Shaping a nanobody against a CHRD domain

The surface this nanobody covers is mostly loops, rich in glycine and proline, with leucines and histidines from nearby strands. It belongs to a CHRD domain-containing protein from Bacteroidota. Every structure and every shift in binding described here comes from computation, not experiment.

Target sequence: MHTQTADAKGQSRTYTAHLSGDEEVPAVPTNATGQAIFHLSKDGTSISYKLIVANIGSVRFGHLHLAPRGANGPVVVDLVGRTEPSPQGVIAEGVITSASLRGPLLGQPISALLAALEAGNIYTNVHSDEYPGGEIRGQVR

Starting nanobody: QLQLVESGGGLVQAGGSMRLSCAASRNIIGYLMGWHRQAPGKQRELVAKIFGFYTGYADSVKGRFTISRDNTKNTVYLQMNSLKVEDTAVYYCAAEDVDGLPEYWGQGTQVTVSS

A model of the two together, with the target as the first chain:
């Protein structure tokens, strides 16, 4: 007799962001683009990432920020500092742990970052010399 | 220009409670608001931050302190419970813009916890 199915609660293990100037607030007229890829560890305590850019003249910082699409919010994770000029391709690879969280997520576990991300409240931003507030941006989903 | 004024400090016995207030001269929506503290001879350290409904705490105060805000009064609060002598410090309210640049500080309010 087969009477019960338990739906496994699916948990995404991969998240991405597609970064463009059109996603900045206010929008930025740039040909620069980017992509961020995030993988949750099997034990749920860390997130590995890769940050990729094209056609950008400079990178001062790459961050995760806390806000929904269309609003600006504070930094919660540092992804990369200043790079060589005119970088192309992968500019950062790393691992986010609870120790990486700052700002309004300071002292929280990785599950708090994931909850904010699942709620649509995490975006990737790349800051440049020309656009210190951010040149390319994308929500993580 | 945003002005920040702290109040509510004073003398309290260990194990006691105290609430600090930080009144802002205008709307604080869009700022990452926080409390910092500086004990004599020590560097200023972060205590707590708030943005929207999200809050973060230093390990030393987690579970004992609660940051909150009332946007209609442009005010941020720090509720401090189970106070310890090592919580003695000048407490400062701070505002950072959303790009993470600290822009404004209050004058500070003294909290003294006696054993």
């Amino acid at each position: 007799m087969h009477t019960q199915t338990a739906d496994a609660k699916g948990q995404s293990r991969t998240y991405t962001a597609h970064l463009s100037g059109d996603e900045e607030v206010p929008a930025v007229p740039t040909n620069a683009t980017g992509q961020a890829i995030f993988h949750l560890s099997k034990d749920g305590t860390s997130i590995s990432y890769k940050l990729i850019v094209a056609n950008i003249g400079s990178v001062r910082f790459g961050h995760l920020h806390l806000a929904p699409r269309g609003a600006n919010g504070p930094v919660v994770v540092d992804l990369v500092g200043r790079t060589e000029p005119s970088p192309q391709g992968v500019i950062a690879e790393g691992v986010i742990t609870s120790a990486s969280l700052r700002g309004p997520l300071l002292g929280q576990p990785i599950s708090a970052l994931l909850a904010a991300l699942e709620a649509g409240n995490i975006y990737t931003n790349v800051h440049s010399d020309e656009y210190p507030g951010g040149e390319i941006r994308g929500q993580v989903r | 220009q945003l002005q920040l004024v702290e109040s509510g400090g004073g003398l309290v016995q260990a194990g006691g409670s105290m609430r600090l207030s930080c009144a802002a001269s205008r709307n604080i929506i869009g700022y990452l608001m926080g409390w910092h503290r500086q004990a004599p001879g020590k560097q200023r350290e972060l205590v707590a931050k708030i943005f929207g409904f999200y809050t973060g705490y230093a390990d030393s105060v987690k579970g004992r302190f609660t940051i909150s805000r009332d946007n209609t009064k442009n005010t941020v609060y720090l509720q401090m419970n189970s106070l310890k002598v090592e919580d003695t410090a000048v407490y400062y309210c701070a505002a950072e813009d959303v790009d993470g640049l600290p822009e404004y500080w209050g004058q500070g309010t003294q909290v003294t916890v006696s054993s």

Residues are numbered sequentially along each chain, not by an antibody scheme. Each candidate makes one or more swaps in the template, the best nanobody so far.

1. What does L32E do in CDR1? Prediction: The calculation disfavors it. Binder L32 rests against target P104, while the glutamate version cannot be placed reliably on the target. A charged group is probably a poor partner for the nonpolar proline ring.

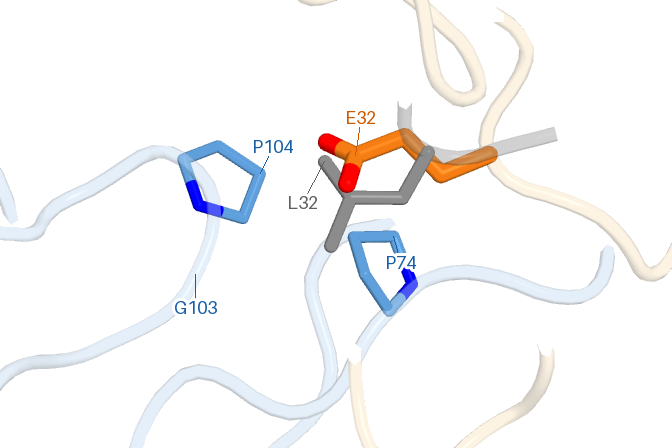
L32E beside target P74, G103 and P104, with the old side chain gray, the new one orange and target residues blue. Throughout, dashed lines are the polar contacts of just the one model drawn; the text counts only contacts that most of the models share.

2. How does Y54W fare in CDR2? Prediction: It is expected to diminish binding. The tyrosine lies against target L66 and A116 and hydrogen-bonds to target N121. Tryptophan gives no trustworthy model of the complex, so its extra bulk and missing hydroxyl are only possible causes.

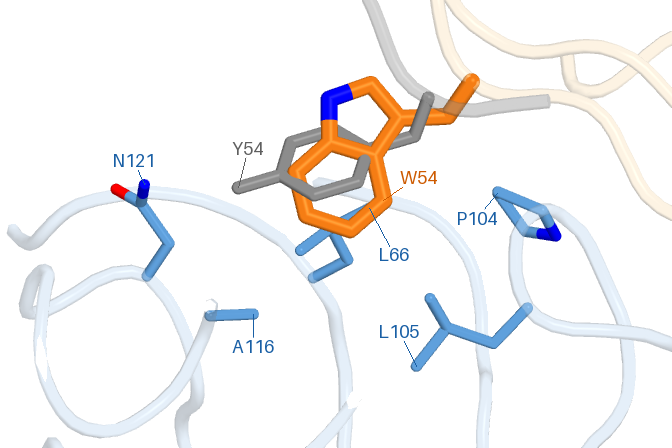
Y54W with target L66, A116 and N121.

3. What about Y54F+G56D, both in CDR2? Prediction: The pair is disfavored by the calculation. Phenylalanine lacks the hydroxyl with which binder Y54 can reach target N121, and aspartate adds charge where the backbone of binder G56 bonds to that of target P104. The resulting complex is uncertain, and neither swap can be blamed alone.

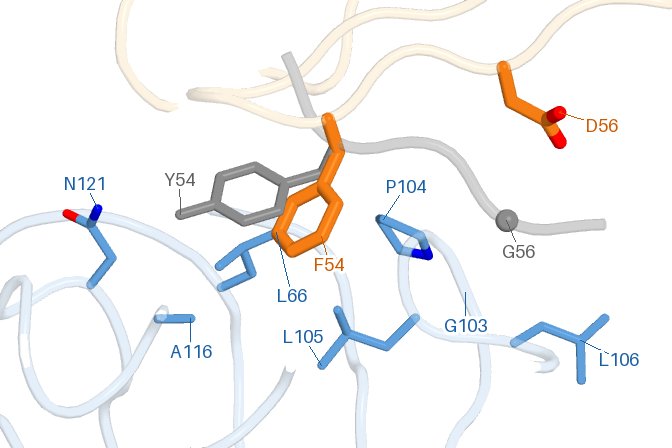
Y54F+G56D near target L66, P104, L106 and N121.

4. What follows from F51W+Y57F in CDR2? Prediction: The calculation strongly favors this candidate, which becomes the template. Binder W51 keeps the phenylalanine's contacts with target G73, P74 and P104 and also reaches target L66. Binder F57 retains the backbone hydrogen bond to target L106, while binder V98 gains contact with target P74. The broader indole plausibly covers the glycine and prolines better, although the two swaps are not separated here.

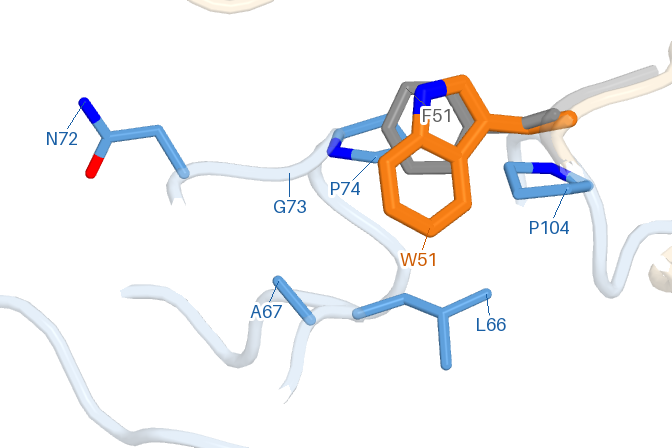
F51W among target L66, G73, P74 and P104.

5. How does CDR3 respond to D99Q+G100Y? Prediction: These swaps are expected to boost binding, and both enter the template. Binder D99 hydrogen-bonds to target N72, whereas Q99 leans on that residue and bonds to the backbone of target V25. Binder Y100 meets target G133, where glycine has no lasting contact, and binder L101 now touches target H127. In CDR2, W51 loses target L66, and Y54 trades target A116 and N121 for P104. Wider coverage by CDR3 may outweigh those losses.

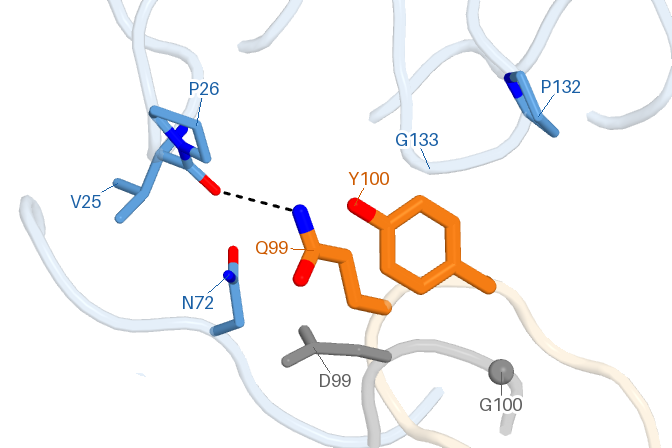
D99Q+G100Y with target V25, N72 and G133.

6. What is the effect of V98N+Q99A in CDR3? Prediction: Modelled binding diminishes sharply. Binder V98 sits against target N72, G73 and P74, but asparagine only grazes the last two. Alanine at binder position 99 holds no stable contact, and binder L101 leaves target H127. Hydrogen bonds return at binder Y54 and G56, apparently too little to offset a loosened CDR3.

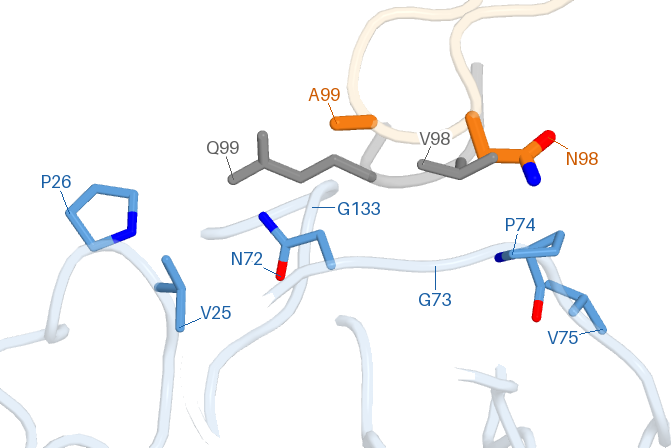
V98N+Q99A near target V25, N72, G73 and P74.

7. Where does W51A in CDR2 lead? Prediction: It is heavily disfavored by the calculation. The tryptophan spans target G73, P74 and P104, and with alanine no dependable binding arrangement emerges. A methyl group presumably cannot bridge these two target loops as an aromatic ring does.

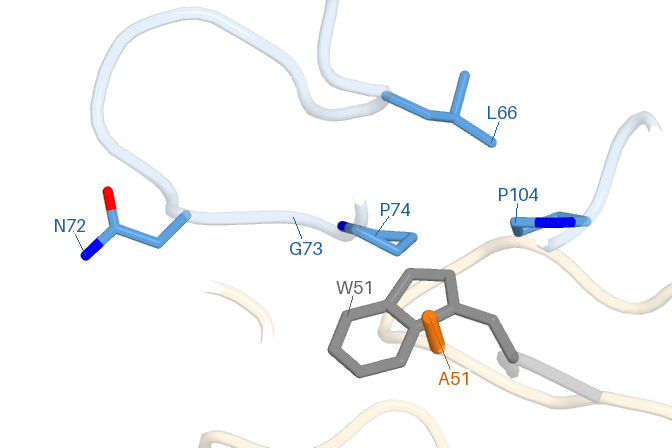
W51A facing target G73, P74 and P104.

8. What does Q99V change in CDR3? Prediction: It boosts computed binding and is carried forward. Valine gives up the hydrogen bond to target V25, stays against target N72 and adds target G133. Next door, binder Y100 gains target P132. A compact, branched side chain may seat this loop better than flexible glutamine.

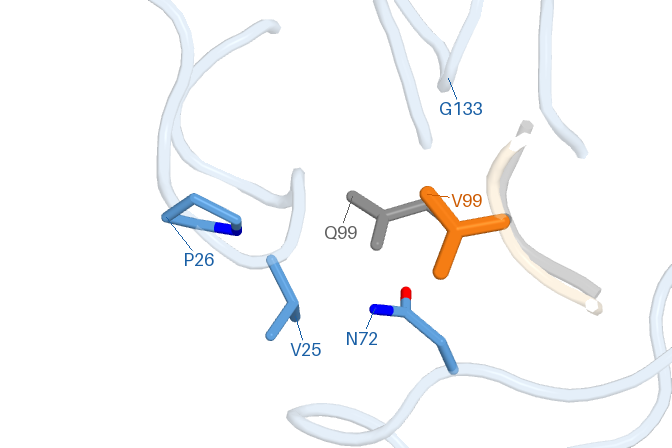
Q99V with target V25, N72 and G133.

9. How does G56K play out in CDR2? Prediction: It is expected to diminish binding greatly. Glycine only brushes target G103, P104 and L106. Lysine makes firmer contact with that leucine, but binder K49 loses target G103, binder Y54 loses target L105, and binder T55 loses its backbone hydrogen bond to target Q108. The long, charged side chain seems to unsettle its neighbors.

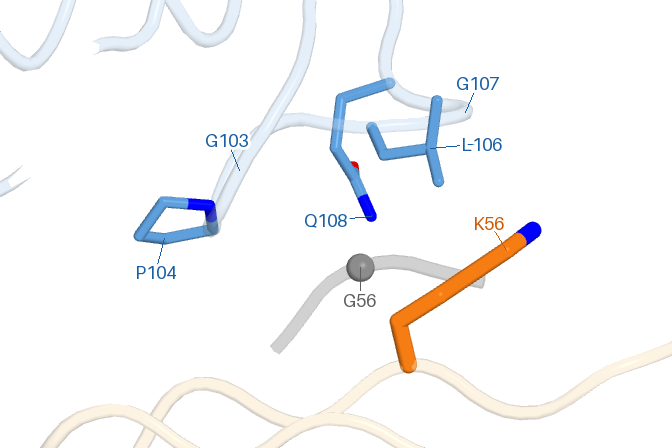
G56K beside target G103, P104, L106 and Q108.

10. What comes of V99P in CDR3? Prediction: The calculation disfavors the swap. Proline keeps valine's contact with target N72 but not with target G133. That loss, or proline's restriction of the backbone, could account for the result.

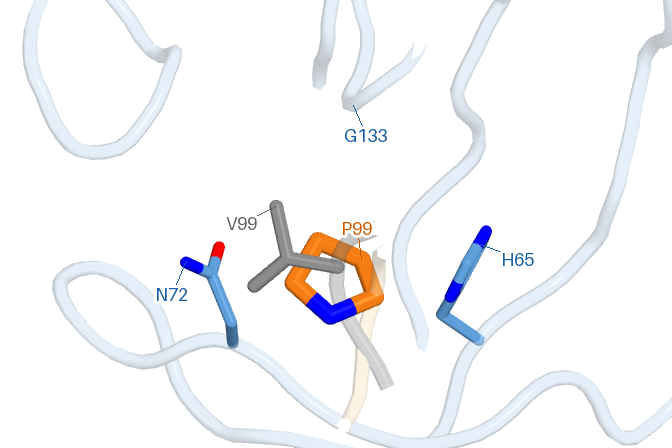
V99P near target H65, N72 and G133.

11. And L101N, further along CDR3? Prediction: Binding is expected to diminish. Leucine rests on target H127, while asparagine finds no consistent partner. Binder W51 gains a hydrogen bond to the backbone of target L66, and binder Y54 recovers target A116 and N121, yet nonpolar contact with the histidine ring appears to matter more.

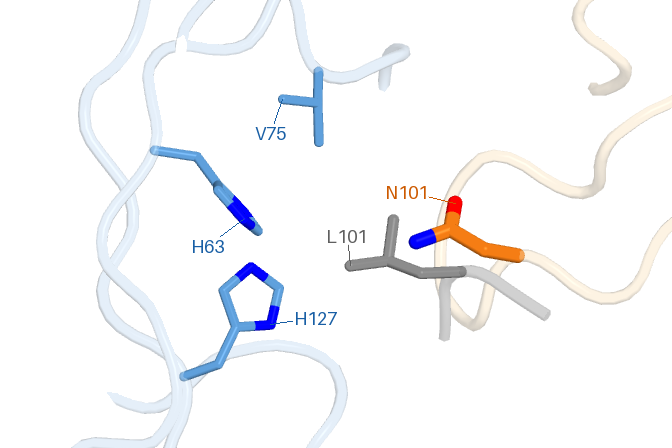
L101N with target H63, V75 and H127.

12. How does L32M compare in CDR1? Prediction: The calculation strongly disfavors it. Leucine touches target P74 and P104, and methionine keeps both while adding target G103. The contacts do not explain this outcome, though methionine's greater flexibility could carry a cost.

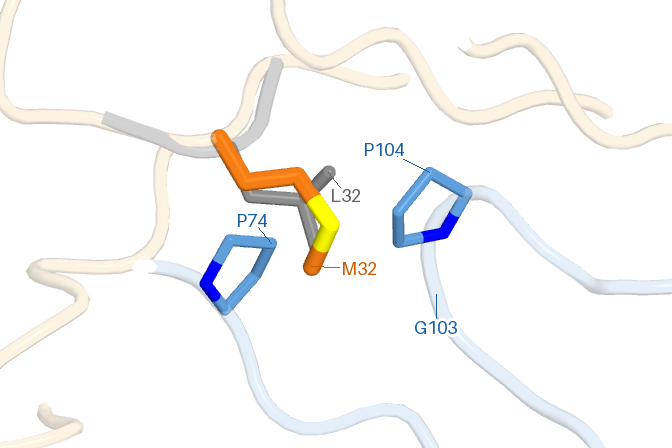
L32M against target P74, G103 and P104.

13. What happens with F57Y+V98S, in CDR2 and CDR3? Prediction: Together they diminish modelled binding by a wide margin. Binder position 57 keeps its backbone bond to target L106. Of valine's partners, target N72, G73 and P74, serine retains only the glycine. Binder Y100 and L101 also lose target P132 and H127, respectively. The small, polar serine is the likelier cause, but it is not tested alone.

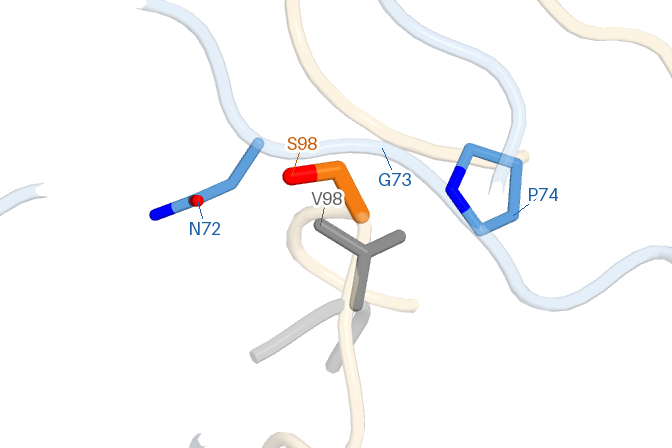
V98S beside target N72, G73 and P74.

14. What does V99I do in CDR3? Prediction: Computed binding is essentially unchanged, and the template keeps valine. Both side chains touch target N72 and G133, so isoleucine's extra carbon seems to be tolerated without adding anything.

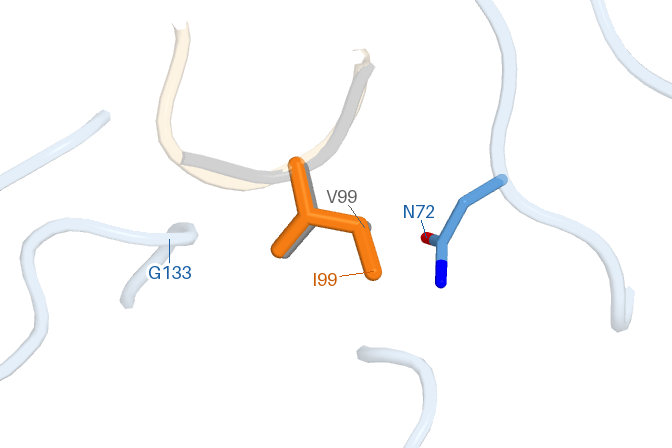
V99I with target N72 and G133.

15. How does G56V fare in CDR2? Prediction: It is favored by the calculation and joins the template. Where glycine only skims the surface, valine settles onto target P104 and L106, and binder L32 gains target G103. Hydrogen bonds from binder T55, F57 and K62 to target Q108, L106 and G107, respectively, disappear. A short hydrophobic side chain between proline and leucine may repay that loss in a way that a long, charged one cannot.

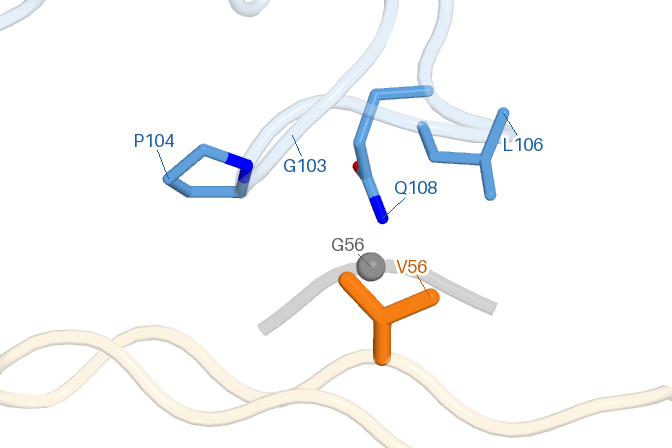
G56V near target G103, P104, L106 and Q108.

The best design overall carries F51W+G56V+Y57F+D99V+G100Y. It is predicted to bind far better than the starting nanobody, and its interface is modelled with confidence.

Final nanobody: QLQLVESGGGLVQAGGSMRLSCAASRNIIGYLMGWHRQAPGKQRELVAKIWGFYTVFADSVKGRFTISRDNTKNTVYLQMNSLKVEDTAVYYCAAEDVVYLPEYWGQGTQVTVSS

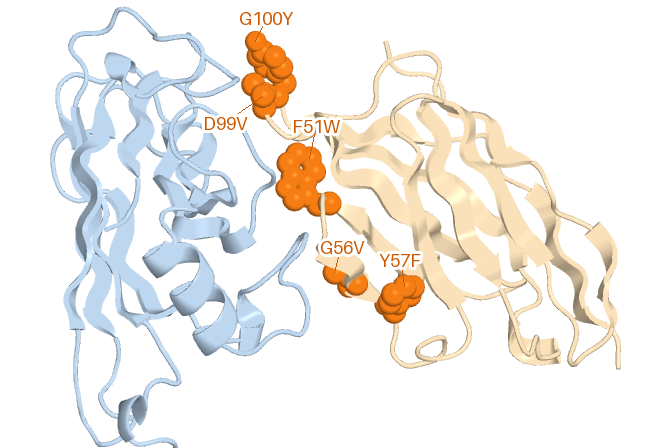
The whole final complex, with the target pale blue, the binder pale orange and side chains that differ from the start as orange spheres.

For this target, the predictions favor close nonpolar contact with the glycine- and proline-rich loops. Around target P104, they prefer a binder with leucine at 32, a broad aromatic ring at 51 that also covers target G73 and P74, tyrosine at 54 against target L66 and L105, and valine at 56 beside target L106. In CDR3, they favor valine at 98 over target N72 to P74, valine or isoleucine at 99, and leucine at 101 on target H127. Binder Y100 extends the interface to target P132 and G133, though its own contribution is never isolated.

The calculations argue against glutamate or methionine at binder position 32, alanine at 51, tryptophan at 54, lysine and perhaps any charge at 56, proline at 99 and asparagine at 101. Small polar residues at 98 also look unfavorable, on the evidence of paired swaps. Across the site, well-fitted hydrophobic side chains appear to do more for predicted binding than preserving every hydrogen bond.